Nanobody edits against a Streptomyces acyl carrier protein

The target is an acyl carrier protein from Streptomyces. The site is a mostly helical surface with adjoining loops, where hydrophobic side chains lie among polar and charged ones. The binder is a nanobody, and both chains are numbered sequentially, without an antibody scheme. All structures and outcomes here are computed, and none is measured.

Target: MASPALTREFVEQFVLAELVRLGAEESEIGSGAALEDLGLDSLDMTELGTAVKRHLGVEVRPRDFEDVVVVQDALDVVHGRAGL

Starting binder: EVQLVESGGGLVQPGGSLRLSCAASGFTFSKYFMSWVRQAPGKGLEWVATISPTGDLIYYVDSVKGRFTISRDNAKKSLYLQMNSLRAEDTAVYYCARGIDYDGSGSPLEYFEHRGQGTLVTVSS

Modelled complex:
């Protein structure tokens, strides 16, 4: 079964769904929410990068998340790496 | 066993409406992100919409925003897609899909691995 085409919206929903799966609460997740306040640490961000590479084919390494503070920062990293 | 059964497709004229339903069984429906995806004749798979377990997070592909509404009823283990202002380009088989399933084995999982047989929507004058 083929994967859907990558759009900014598809990537956004994927990343946010992964953050929730990694432990973020749905009611607290928003573009300005700090990842630390959502209970996400550097291991969780490594797992996000692994999921993004595995399921979207987009190479994101732990160092790419080094300056990420809020959810929008993480989205920006993944969008940038995907050429979106 | 995960089962997803779509219904509600049919033939409608442009500007018309349809409501798709999806009955889920074999998993804890309320814990999963659920999506609608579609495949037009001779085309690749297109993601349409996703809704979070509680319904607090909802996302749409840009081409359907303002026309389609995804919703869920966790008590009934059901997913819905209200489609309004239908256009010829909405013609497709629509699939209900459960979100990504991570098994920890290291094998790649196809995105939307668990989906139903689909329901055909034809928009034609």
């Amino acid at each position: 079964m083929a994967s859907p085409a990558l759009t900014r919206e598809f990537v956004e929903q994927f990343v946010l769904a992964e953050l929730v799966r990694l432990g973020a609460e749905e009611s607290e997740i928003g573009s300005g929410a700090a990842l630390e306040d959502l209970g996400l640490d550097s291991l969780d961000m490594t797992e996000l990068g692994t999921a993004v590479k595995r399921h979207l084919g987009v190479e994101v390494r732990p160092r790419d998340f080094e300056d990420v503070v809020v959810v929008q920062d993480a989205l920006d990293v993944v969008h940038g790496r995907a050429g979106l | 066993e995960v089962q997803l059964v779509e219904s509600g497709g049919g033939l409608v004229q442009p500007g018309g409406s349809l409501r798709l339903s999806c009955a889920a069984s074999g998993f804890t429906f309320s814990k999963y992100f659920m999506s609608w995806v579609r495949q037009a004749p001779g085309k690749g798979l297109e993601w349409v919409a996703t809704i979070s377990p509680t319904g607090d997070l909802i996302y749409y592909v840009d081409s359907v925003k303002g026309r389609f509404t995804i919703s869920r009823d966790n008590a009934k283990k059901s997913l819905y897609l209200q489609m309004n202002s239908l256009r010829a380009e909405d013609t497709a088989v629509y699939y209900c899909a459960r979100g990504i399933d991570y098994d920890g084995s290291g094998s790649p999982l196809e995105y939307f691995e668990h989906r139903g047989q689909g329901t055909l929507v034809t928009v034609s004058s």

Each mutant is made from the template, the best design so far, and compared with it.

The first edit is S107->Y in CDR3, where the serine has no steady contact with the target. The S107->Y mutant is predicted to bind better, and it becomes the template. The tyrosine lies against target R54 and hydrogen bonds to it, so the gain likely comes from reaching a partner too distant for serine.

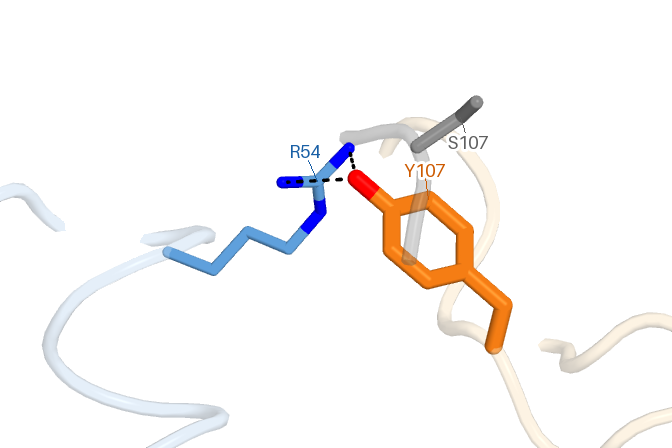
S107->Y beside target R54, with the old binder laid onto the new pose, the old side chain gray, the new one orange and the target blue. Here and below, any dashes link polar atoms that lie close in one sampled model; the description keeps to bonds found in a majority of the models.

F33->V changes a CDR1 ring that rests on target A17 and V20. Put simply, the edit is expected to make the binder stick less tightly, and F33 stays. Valine only grazes target A17, and neighbouring contacts rearrange, with binder T54 losing its backbone hydrogen bond to target E26. Valine is probably too small to cover this hydrophobic patch.

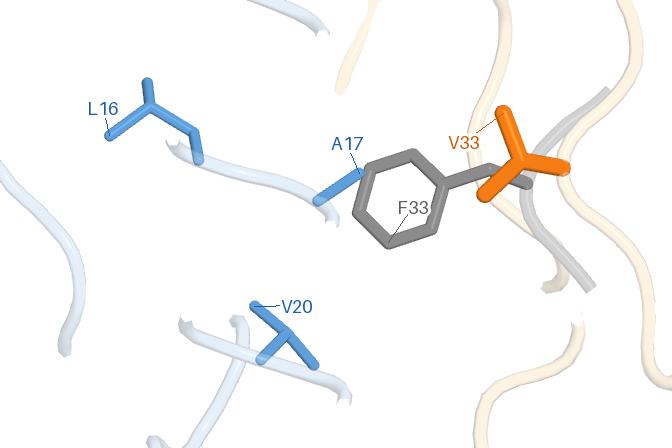
F33->V with target L16, A17 and V20.

S52->K replaces a CDR2 serine that sits against target E26 and hydrogen bonds to it. The mutant is modelled as a badly compromised binder and is dropped. No reliable pose emerges. Although lysine complements glutamate in charge, it may be too long for the space.

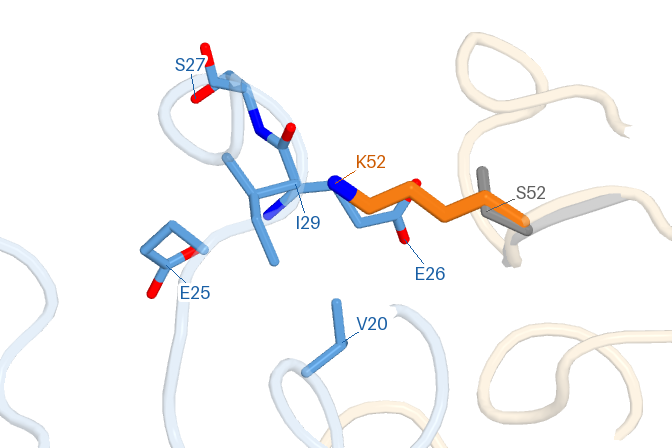
S52->K laid onto the template's pose, with target V20, E25, E26, S27 and I29.

F33->R puts arginine in place of the ring over target A17 and V20. With this edit, predicted binding gets far worse, so the template stands. The binder cannot be placed with confidence, plausibly because a charged group is costly to bury against nonpolar side chains.

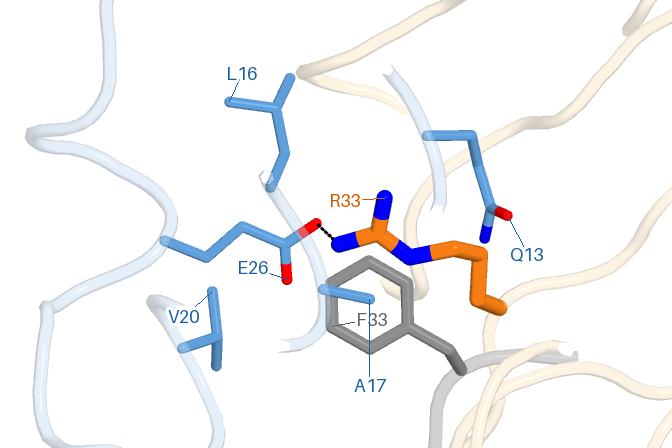
F33->R with target Q13, L16, A17, V20 and E26.

F33->H exchanges the same ring on target A17 and V20 for an imidazole. This mutant is expected to bind far worse and is set aside. Its pose is also uncertain. Histidine is smaller and more polar than phenylalanine, which suggests that a ring alone is not enough.

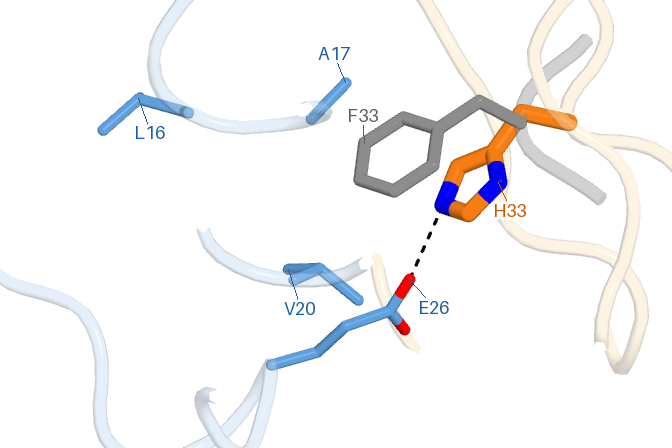
F33->H with target L16, A17, V20 and E26.

D56->S alters a CDR2 aspartate that lies close to target E26. The edit makes the binder stick more tightly in the prediction, and it joins the template. Serine hydrogen bonds to target E26, likely turning repulsion between two acids into a favorable contact.

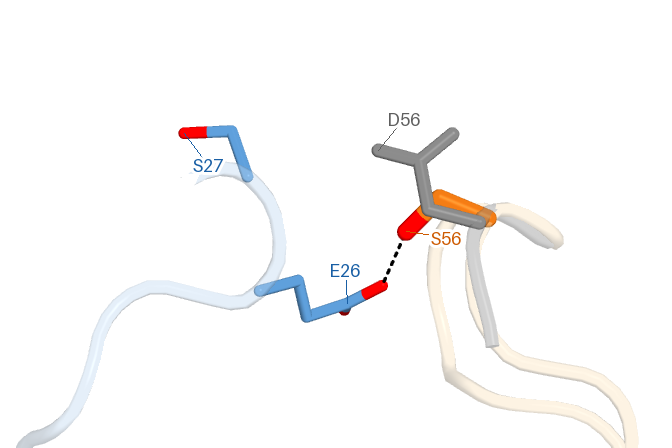
D56->S with target E26 and S27.

G55->E adds a side chain to a CDR2 glycine that only brushes target E26. The mutant is computed to be about equivalent to the template, which keeps G55. The glutamate also makes scant contact, perhaps leaving its charge too exposed to solvent to matter.

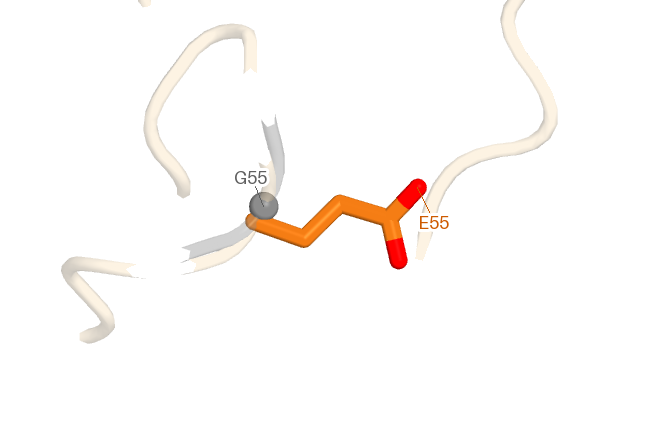
G55->E, with no target residue near enough to draw.

T50->V changes a CDR2 threonine that touches target Q13 and hydrogen bonds to it. Here, modelled binding gets far worse, and T50 stays. Valine still touches target Q13 but cannot form the bond, and several CDR3 contacts shift. The two side chains are nearly the same shape, so the missing hydroxyl is the likely cause.

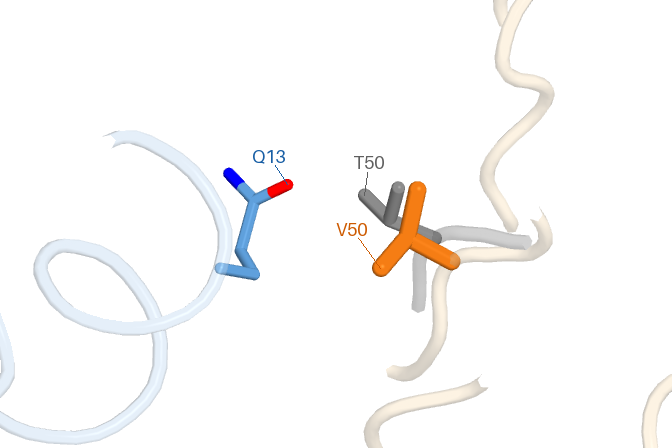
T50->V with target Q13.

F33->L and Y102->H come together. Binder F33 covers target A17 and V20, while Y102 in CDR3 hydrogen bonds to target E18 and R21 and leans on the latter. The double mutant is predicted to bind far worse, and neither edit is kept. Leucine hardly reaches target A17, and histidine moves to target V20 without those hydrogen bonds. Either loss could be responsible.

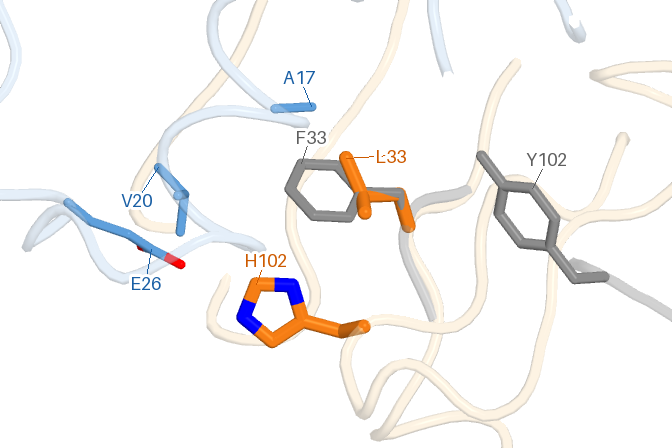
F33->L and Y102->H with target A17, V20 and E26, the old binder laid onto the new pose.

S52->I swaps the serine bonded to target E26 for a branched hydrophobic residue. In short, the binder is expected to stick far less tightly, and S52 stays. There is no dependable pose to inspect. Taken with the lysine result, this suggests a tight space suited to a small hydrogen bond donor.

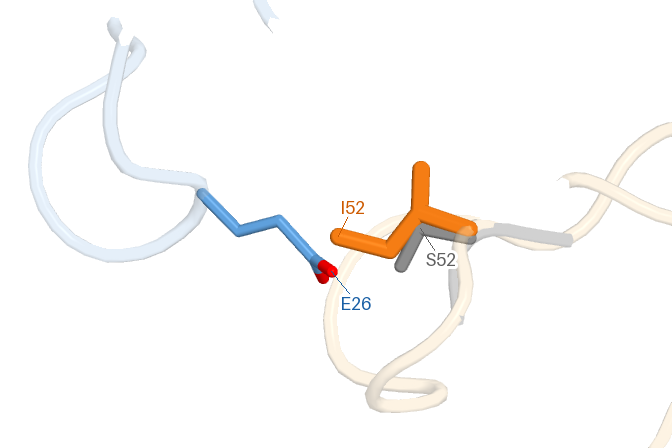
S52->I laid onto the template's pose, with target E26.

P108->H changes a CDR3 proline that rests on target R54 and H55, its backbone hydrogen bonded to that arginine. The mutant is modelled as a binder on a par with the template and is not adopted. Histidine keeps the backbone bond but gives up the packing, which therefore seems to contribute little.

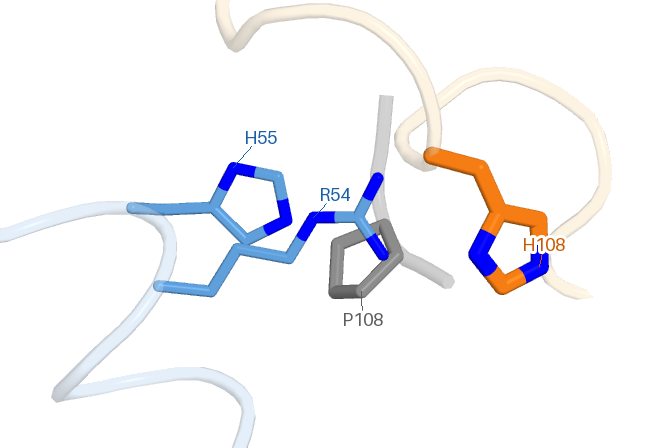
P108->H with target R54 and H55.

L57->F is paired with I100->L. In CDR2, L57 touches target E26 and I29, and in CDR3, I100 touches target F14. For this pair, predicted binding gets worse, and both edits are left behind. The phenylalanine moves to target L16 and the leucine to target A17, while binder T50 loses its packing against target Q13. The new contacts may fit less well, but the cost cannot be assigned to one edit.

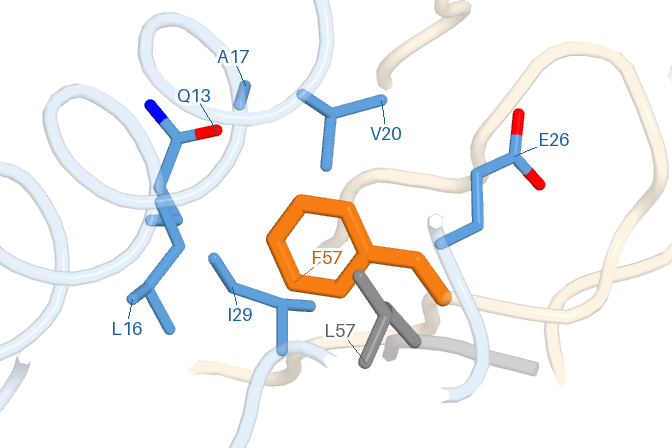
L57->F with target Q13, L16, A17, V20, E26 and I29.

S56->H replaces another CDR2 serine that hydrogen bonds to target E26. The S56->H mutant is expected to bind about equally, so S56 remains. Histidine makes only glancing contact with that glutamate. Since the bond appears dispensable, the earlier gain at this position probably owes more to removing the negative charge.

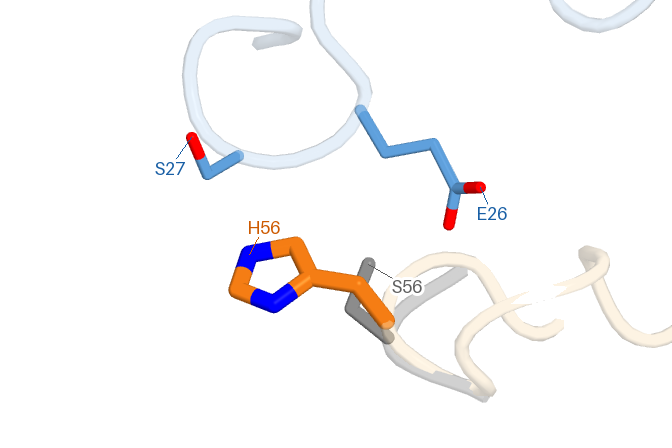
S56->H with target E26 and S27.

T54->K and Y59->L are both in CDR2. Binder T54 lies against target E26, bonding through side chain and backbone, and binder Y59 lies across target E12, Q13 and L16. Put simply, the pair is predicted to make the binder stick more tightly, and both edits enter the template. Lysine keeps the backbone bond and adds a salt bridge to target E25, while leucine touches the same residues as tyrosine did. Binder S56 also gains hydrogen bonds with target E26 and the backbone of target S27. Charge pairing and a better fit on the helix are both plausible reasons, which this mutant cannot separate.

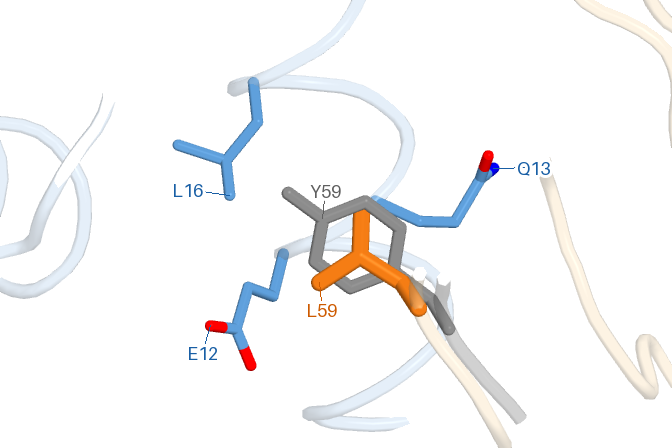
Y59->L with target E12, Q13 and L16.

L57->F now comes with Y102->F. In this template, binder L57 rests on target L16 and I29, and binder Y102 just skims target R21. The mutant is computed to be a severely compromised binder and is discarded. F57 spreads over more of the target, but F102 has no steady partner, binder S56 loses its bond to target S27, and binder L59 leaves target L16. The larger ring may displace its CDR2 neighbours, though the lost tyrosine hydroxyl could also matter.

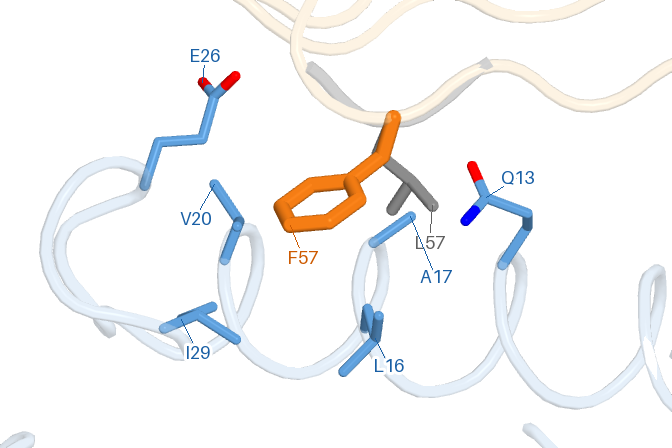
L57->F with target Q13, L16, A17, V20, E26 and I29, the old binder laid onto the new pose.

Y111->R changes a CDR3 tyrosine that nestles against target F10, Q13 and F14 and hydrogen bonds to the glutamine. When it comes to this edit, expected binding gets far worse, and Y111 stays. Arginine holds no lasting contact, and likely cannot reproduce the ring's fit against the two phenylalanines.

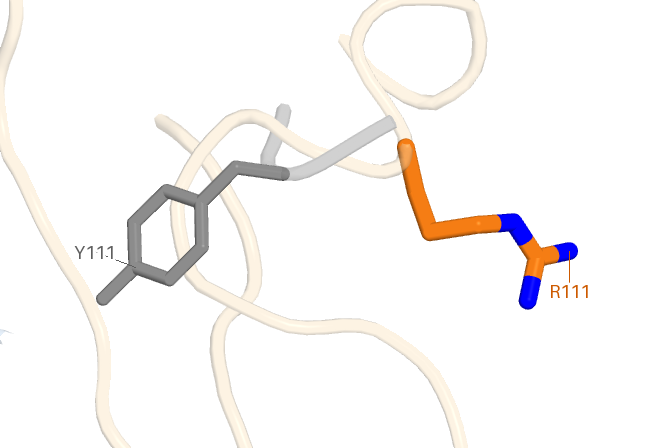
Y111->R, the old binder laid onto the new pose, with no target residue near enough to draw.

L59->Y restores tyrosine where leucine touches target E12, Q13 and L16, with binder K54 left in place. The L59->Y mutant is predicted to bind worse, so L59 stays. Tyrosine meets the same residues, and binder K65 gains a salt bridge to target E9, but framework L45 loses its hold on target P4 and A5. This isolates a benefit from leucine. The local contacts do not explain it, though the bulkier ring may shift how the binder sits.

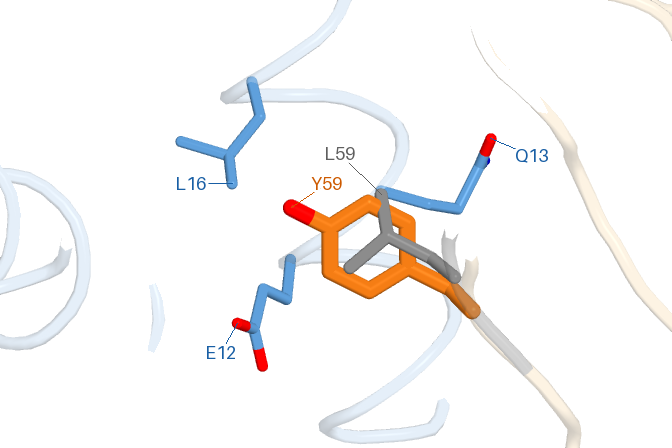
L59->Y with target E12, Q13 and L16.

The best design overall carries T54->K, D56->S, Y59->L and S107->Y. It is predicted to bind far better than the start, and its interface is modelled with confidence.

Final binder: EVQLVESGGGLVQPGGSLRLSCAASGFTFSKYFMSWVRQAPGKGLEWVATISPKGSLILYVDSVKGRFTISRDNAKKSLYLQMNSLRAEDTAVYYCARGIDYDGSGYPLEYFEHRGQGTLVTVSS

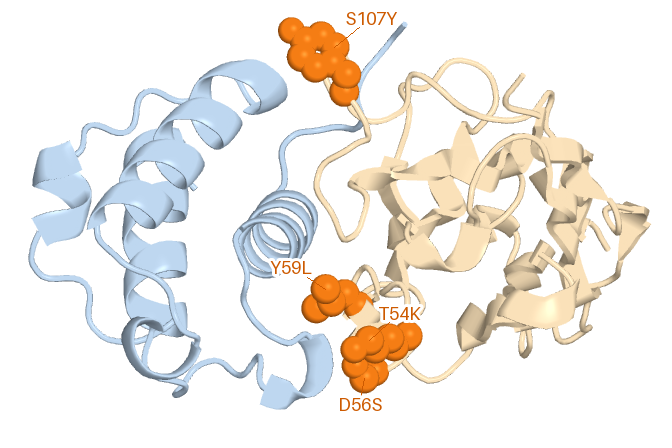
The final complex, with the target pale blue, the binder pale orange and side chains that differ from the start as orange spheres.

Against the target's helical face, the predictions favor a large nonpolar ring at binder position 33 over target A17 and V20, and tyrosine at binder 111 against target F10, Q13 and F14. They also favor the hydroxyl of binder T50 for target Q13, and leucine over tyrosine at binder 59. Tyrosine is preferred to serine at binder 107, although its contact with target R54 does not persist in the final model. Framework L45 and W47 and CDR3 F112 add contacts near the target's N-terminus but are untested.

Around the acidic target pair E25 and E26, the predictions favor a small hydrogen bond donor at binder 52 and an uncharged residue at binder 56. Lysine at binder 54 suits this region, though its own contribution is not isolated. Binder positions 55 and 108 each tolerate the one substitution tried. The predictions argue against bulk at binder 52, an acid at 56, smaller or polar residues at 33, valine at 50 and arginine at 111. Phenylalanine at binder 57 and edits at 100 or 102 also call for caution, though they fare poorly in paired edits and are never tested alone.